A binder for this bacterial pyruvate:ferredoxin oxidoreductase core domain-containing protein faces a mixed chemical problem. The site offers oily side chains to cover, a stretch of strand whose backbone can make hydrogen bonds, and acidic and basic groups that need either water or a partner.

The target sequence: MNDKAHNKLVTRLVDKIRKNASEIIEIEEIYTEDAEVILVSFGISARICRYILDQARKEGLKVGLLRFITVWPFPEERIRKLAEHIRAFVVVEINLGQIVFEVERAAGGQCDTFLIPHAGGHIHDPQKVWERVKKFFK

The starting binder, a 78-residue miniprotein: GREEDFRRIRELIRRILRDGDPEAYEELRQFLEELYEESARDPGSEDYRFFRLVYQNVRIFPDDPEIFRALLRLVERQ

This is the structural model for those sequences.
Amino acid sequence: MNDKAHNKLVTRLVDKIRKNASEIIEIEEIYTEDAEVILVSFGISARICRYILDQARKEGLKVGLLRFITVWPFPEERIRKLAEHIRAFVVVEINLGQIVFEVERAAGGQCDTFLIPHAGGHIHDPQKVWERVKKFFK
Amino acid sequence: GREEDFRRIRELIRRILRDGDPEAYEELRQFLEELYEESARDPGSEDYRFFRLVYQNVRIFPDDPEIFRALLRLVERQ
């Protein structure tokens, strides 16, 4: 097998793996196409982030939402593409540091990645989380 | 070493949470900045990514005790 034929085969195998991953990745995106800041949520933080999304858009702030339904396989390519056009991902997670590092790795330094820790064991006030998110729009 | 660095970070956060001590806050901010800058020599390292994340939160949310409680838990896992 010559180098040209080998490289073509490797490219086809990589493309096949990527296609299969996209068929099983489950994420929800809302308003990510014109976002300046994208909220990232998984599990129980999704409800708070959806409230914040609605509040931000009512106030004219360009917030988008990326909700993980499953985290594996991780949607690295999609996050990398979003990172090209936004200022920041803001990750709201209850399991402190579980998702944020994977988002930061996939973003590859093209935008900032922040964590708003959402500590379990307390009744979470969506208004407090909203005030924290607003700090990313100045 | 690094274990001593994490111990000092936890102690400073506990002082901030207990007293709202502005001197403990400034000491923490400066220490995190030093660790962030030192670890930047290897920007792919877990240390750099961790210190950058913690430093960002301390700067952005200086008066938010829930953020400092969450950061304390994060550092305690180190």

The binder meets the site with its third and fourth helices and the loop between them. All structures here are computed, and every shift in binding comes from a model's assessment of the interface rather than a measurement. Each mutant is compared with the parent, the best design up to that point.

What does F50Y do on the binder's third helix?

Prediction: The ranking is essentially unchanged, and the parent stays. Binder Phe50 rests against target Phe101. Tyrosine keeps the ring and adds a hydroxyl, but the mutant cannot be placed reliably, so its contacts are unknown.

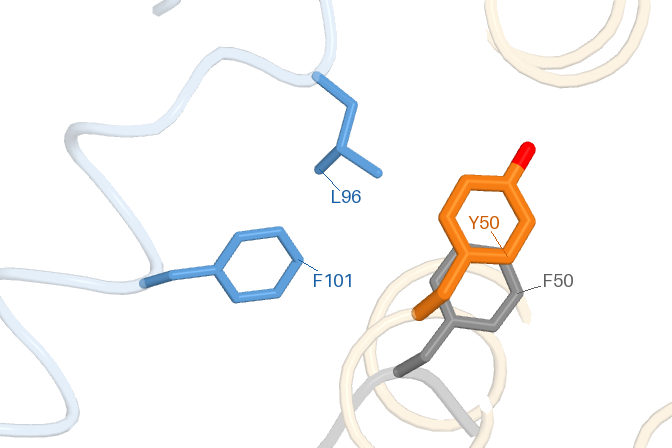
F50Y near target Leu96 and Phe101, with the old side chain in gray, the new one in orange and target residues in blue. Only one of the repeated predictions is pictured each time, with dashes for its possible hydrogen bonds; some don't hold up in repeat predictions, and the text doesn't count them.

What about N57A, further along that helix?

Prediction: The modelled interaction gets weaker. Binder Asn57 hydrogen-bonds to the backbone of target Leu115, which alanine's methyl group cannot do. Losing that bond is a plausible cause, though the mutant's pose is uncertain.

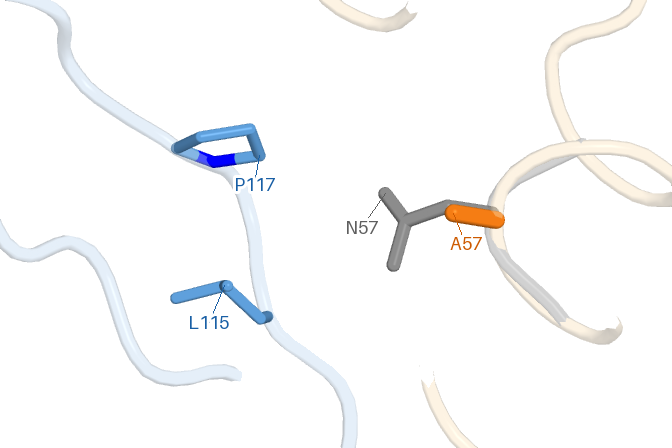
N57A laid onto the parent's pose, beside target Leu115 and Pro117.

How does Q30R, on the second helix, compare?

Prediction: Predicted affinity increases greatly, and this mutant becomes the parent. Neither glutamine nor arginine keeps steady contact with the target here. Elsewhere, binder Asn57 now packs against target Leu115, binder Arg49 no longer sits close to the like charge of target Arg105, and binder Arg52 gives up its salt bridge to target Glu104. The effect is presumably indirect, and these contacts do not show how it arises.

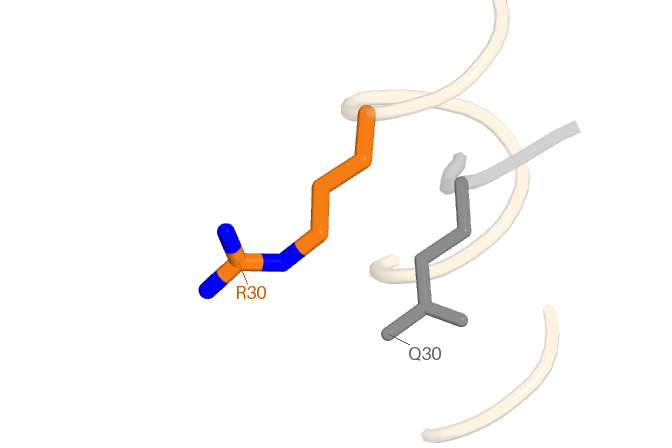
Q30R, with no target residue near enough to draw.

What happens with R52E/F61L?

Prediction: The pair is predicted to weaken binding sharply. In the parent, binder Arg52 forms a salt bridge with target Asp112 and a hydrogen bond to the target's Cys111 backbone. Binder Phe61, in the loop, lies against target Ile116, Arg132, Lys135 and Phe136. Glutamate would put an acid near an acid, and leucine would remove a flat aromatic face. Either could matter, and the mutant has no dependable pose to help separate them.

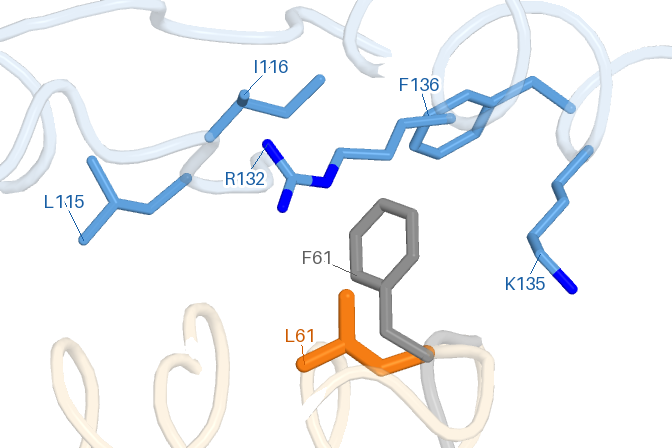
F61L laid onto the parent's pose, among target Leu115, Ile116, Arg132, Lys135 and Phe136.

How does the site respond to N57F?

Prediction: The mutant ranks far lower. Binder Asn57 both touches target Leu115 and bonds to its backbone. Phenylalanine is bulkier and, like alanine, has no polar side-chain group. The new pose is unresolved, but the two results together suggest that this stretch of backbone needs a hydrogen-bonding partner.

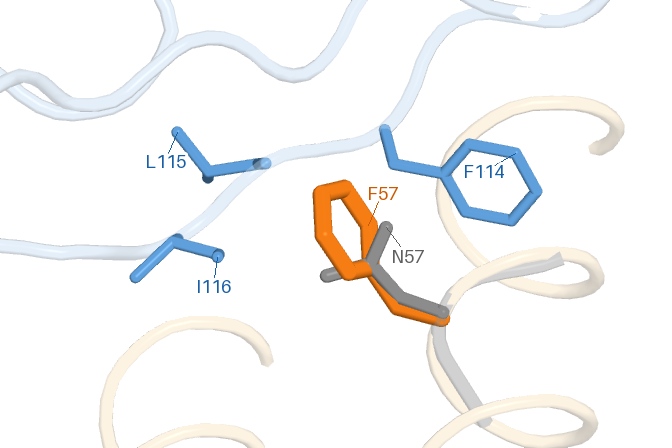
N57F laid onto the parent's pose, next to target Phe114, Leu115 and Ile116.

What does shortening a side chain with Q56N do?

Prediction: The modelled interaction gets much stronger, and the change is carried forward. Binder Gln56 only leans on target Phe114. Asparagine keeps that contact while also packing against target Asp112 and hydrogen-bonding to it. With one methylene fewer, the amide seems better placed against the strand, and it has less flexibility to lose on binding.

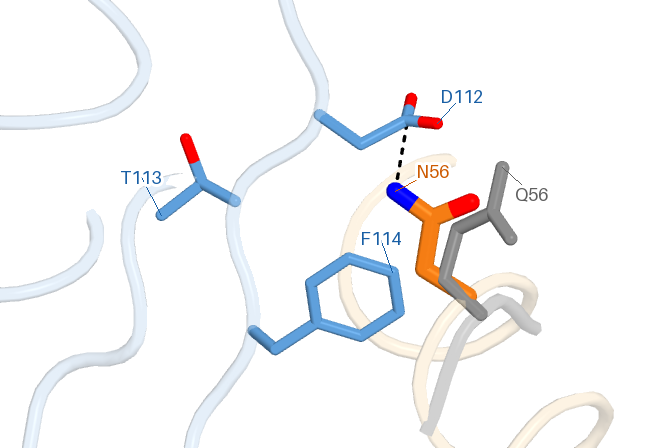
Q56N alongside target Asp112, Thr113 and Phe114.

What is the effect of A70H on the fourth helix?

Prediction: It is predicted to destabilize the complex substantially. Binder Ala70 sits against target Leu96 and Pro117. Histidine keeps both contacts, reaches target Ala119 and bonds to the backbone of target His118. The added contacts do not explain the drop, though a polar ring may be costly in a nonpolar spot that a methyl group already fits.

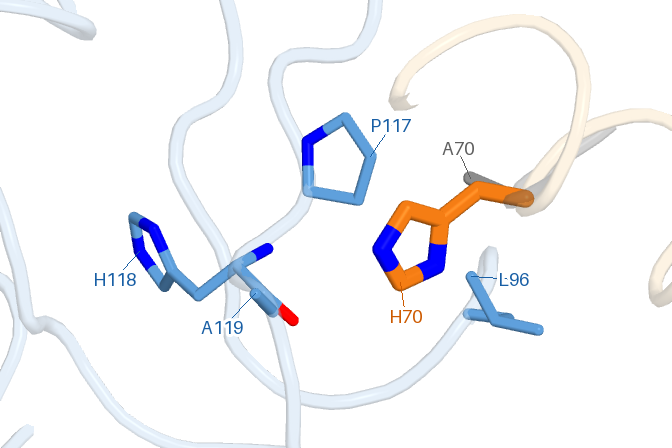
A70H with target Leu96, Pro117, His118 and Ala119.

How do two positive side chains compare in R52K?

Prediction: Predicted affinity decreases. Binder Arg52 touches target Gly109, bonds to the Cys111 backbone and pairs with Asp112, whereas lysine only grazes target Glu104, Gly109 and Asp112. Binder Asn56 also loses its hold on Asp112. Charge alone appears insufficient, probably because arginine's broad guanidinium group can serve two partners at once.

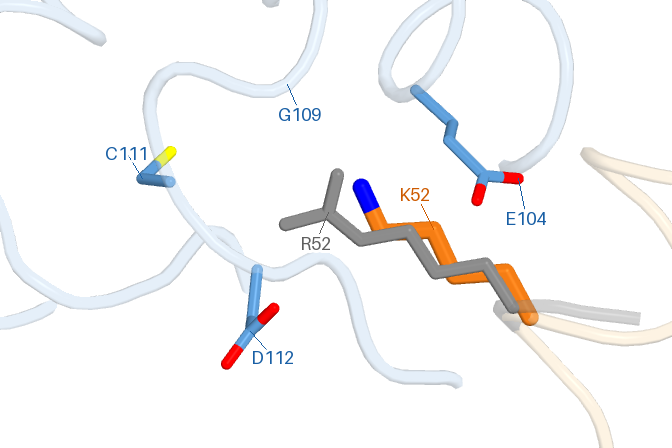
R52K near target Glu104, Gly109, Cys111 and Asp112.

What does a hydroxyl do in the loop, with F61Y?

Prediction: The mutant falls far down the ranking. Tyrosine gains a hydrogen bond to the backbone of target Arg132 and still lies against Arg132 and Lys135, but loses phenylalanine's contacts with target Ile116 and Phe136. Binder Asn56 also stops packing against target Asp112. The new bond looks like a poor trade for the hydrophobic seat.

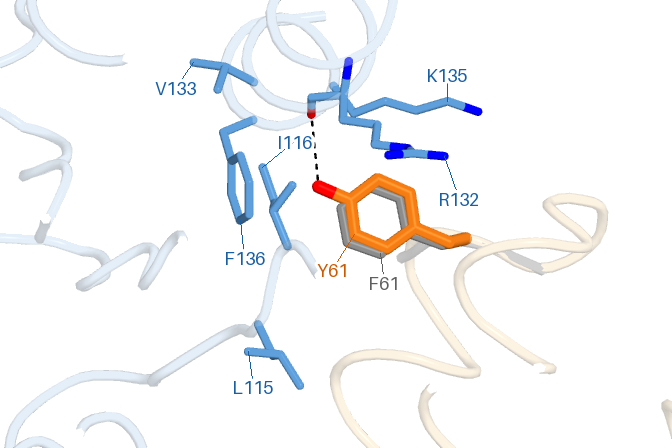
F61Y amid target Leu115, Ile116, Arg132, Val133, Lys135 and Phe136.

How does L74W fare on the fourth helix?

Prediction: The modelled interaction gets much weaker. Binder Leu74 touches target Leu96. Tryptophan spreads further, onto target Gly97, Val100 and Leu115, and bonds to the Leu96 backbone. Meanwhile binder Leu53 slips from target Phe114 to Thr113, and binder Asn56 lets go of target Asp112. The large ring seems to win local contacts by displacing the third helix.

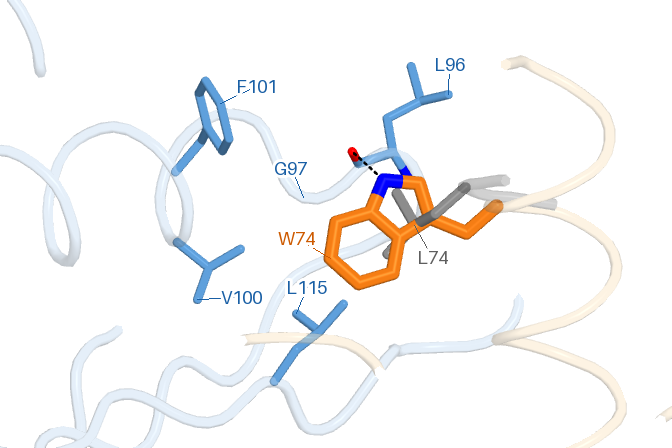
L74W with target Leu96, Gly97, Val100, Phe101 and Leu115.

What follows from changing two neighbors, I60V/F61W?

Prediction: Predicted affinity decreases steeply. Binder residue 60 keeps target Phe114 but trades Phe136 for Lys135, to which its backbone bonds. Binder Trp61 bonds to the target's Leu115 backbone but loses Ile116. New salt bridges join binder Glu46 and Arg52 to target Arg105 and Glu104, respectively, while binder Leu53 leaves target Phe114. Disturbed hydrophobic packing may outweigh the polar gains, but neither change can be blamed alone.

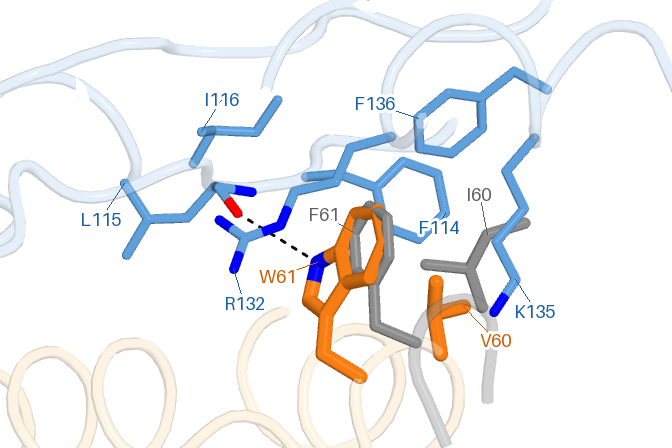
I60V/F61W against target Phe114, Leu115, Ile116, Arg132, Lys135 and Phe136.

What about R77Y, near the binder's C-terminus?

Prediction: This change is predicted to weaken binding greatly. Binder Arg77 hydrogen-bonds to the backbone of target Leu96, while tyrosine finds no lasting contact. A stiff ring may suit this spot poorly, although one mutant cannot separate that from the lost bond or charge.

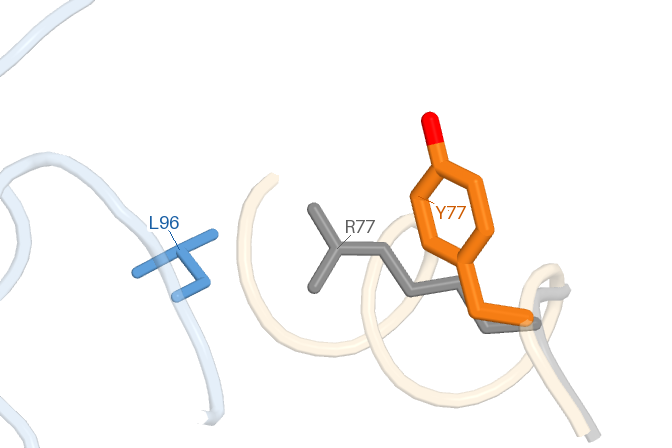
R77Y beside target Leu96.

How does Y36A/I60M compare?

Prediction: The mutant ranks higher and becomes the parent. Binder position 36, on the second helix, has no steady target contact before or after. Binder Met60 keeps isoleucine's contacts with target Phe114 and Phe136 and adds Lys135, although binder Asn56 loses its hydrogen bond to target Asp112. A flexible, unbranched side chain may fit this surface better, but the gain belongs to the pair.

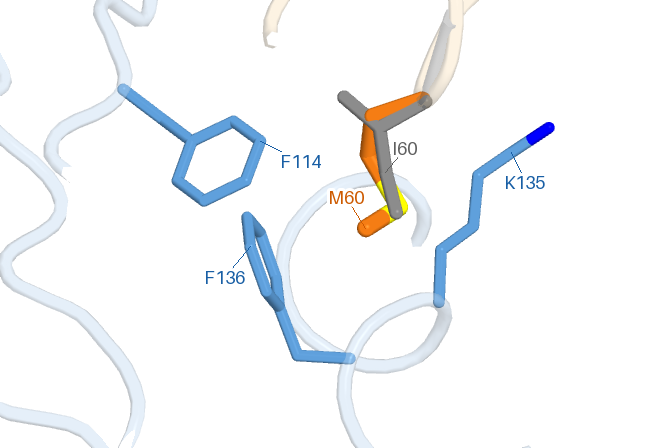
I60M with target Phe114, Lys135 and Phe136.

What does R77Q do in this parent?

Prediction: Predicted affinity holds about level, and the parent is kept. Binder Gln77 only brushes target Leu96, without arginine's bond to its backbone. That bond thus looks dispensable here, and its loss alone probably does not explain the tyrosine result, though the parents differ.

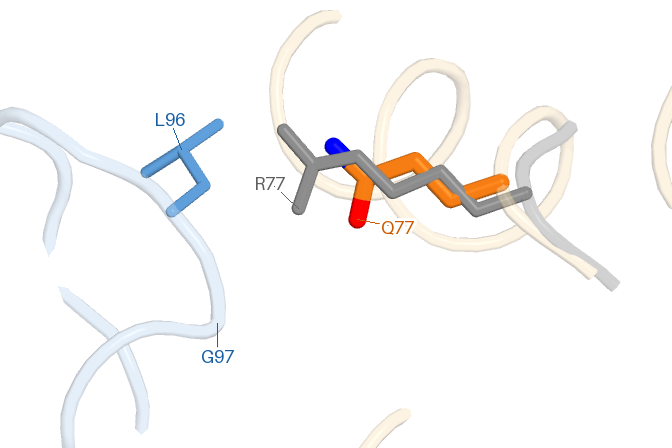
R77Q near target Leu96 and Gly97.

How does A70H behave in this background?

Prediction: The modelled interaction weakens. Binder His70 keeps alanine's contacts with target Leu96 and Pro117 and adds Leu115, while binder Arg77 gains packing against Leu96. Again, touching more of the target does not mean a better modelled fit.

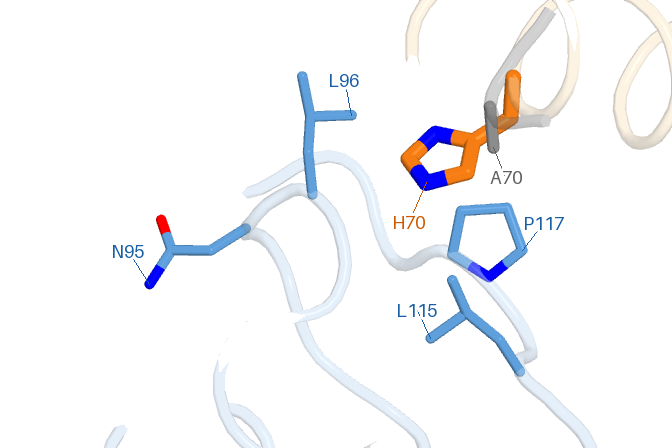
A70H with target Asn95, Leu96, Leu115 and Pro117.

And what about the combination R2Y/A70H?

Prediction: It is predicted to destabilize the complex. Binder position 2, on the first helix, makes no steady target contact as either residue. Binder His70 keeps target Pro117 but loses Leu96, and binder Arg59 gains a salt bridge to target Asp112. The result agrees with the other histidine mutants, though R2Y's share is unknown.

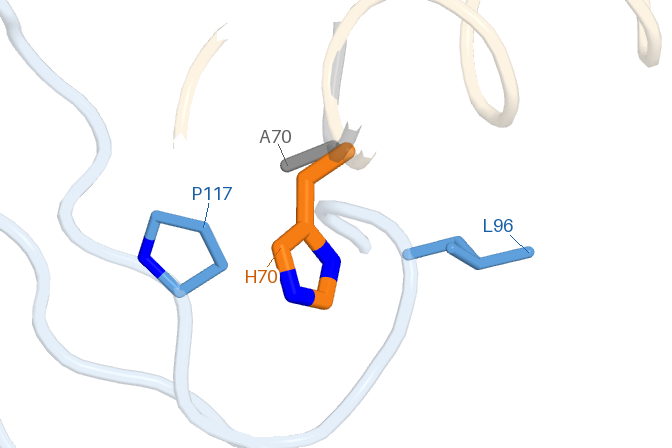
A70H from the double mutant, beside target Leu96 and Pro117.

The best design overall carries Q30R/Y36A/Q56N/I60M. It ranks far above the start, and its interface is predicted with confidence.

Its sequence: GREEDFRRIRELIRRILRDGDPEAYEELRRFLEELAEESARDPGSEDYRFFRLVYNNVRMFPDDPEIFRALLRLVERQ

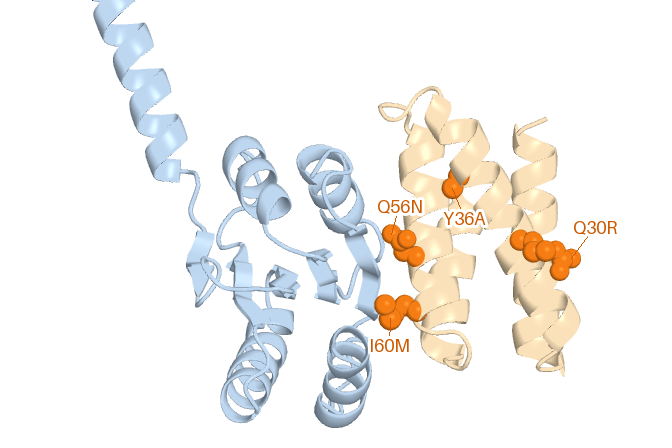
The final complex, with the target in pale blue, the binder in pale orange and the side chains that differ from the start as orange spheres.

The predictions favor a binder that covers this target's hydrophobic surface with closely fitted side chains. Binder Phe50 and Leu53 cover target Phe101, with Leu53 also reaching Val100 and Phe114. Binder Met60 and Phe61 share target Phe136, and Phe61 reaches Ile116, a contact that both tyrosine and tryptophan lose. Binder Ile67, Ala70 and Leu74 lie over target Pro117 and Leu96, where alanine at 70 and leucine at 74 outrank the bulkier rings tried.

Along the target's strand, the predictions favor precisely placed polar groups. Binder Arg52 pairs with target Asp112, and the short amides of binder Asn56 and Asn57 bond to the target backbone at Thr113 and Leu115 in the final model. Binder Asp64 and Glu66, never varied, offer acids to target Arg132, with Glu66 also reaching Lys128. Arginine is favored at binder position 30 despite making no steady contact, while position 77 accepts arginine or glutamine. The changes to avoid are lysine at 52, nonpolar residues at 57, tyrosine at 61 or 77, histidine at 70 and tryptophan at 74, even where they add a hydrogen bond.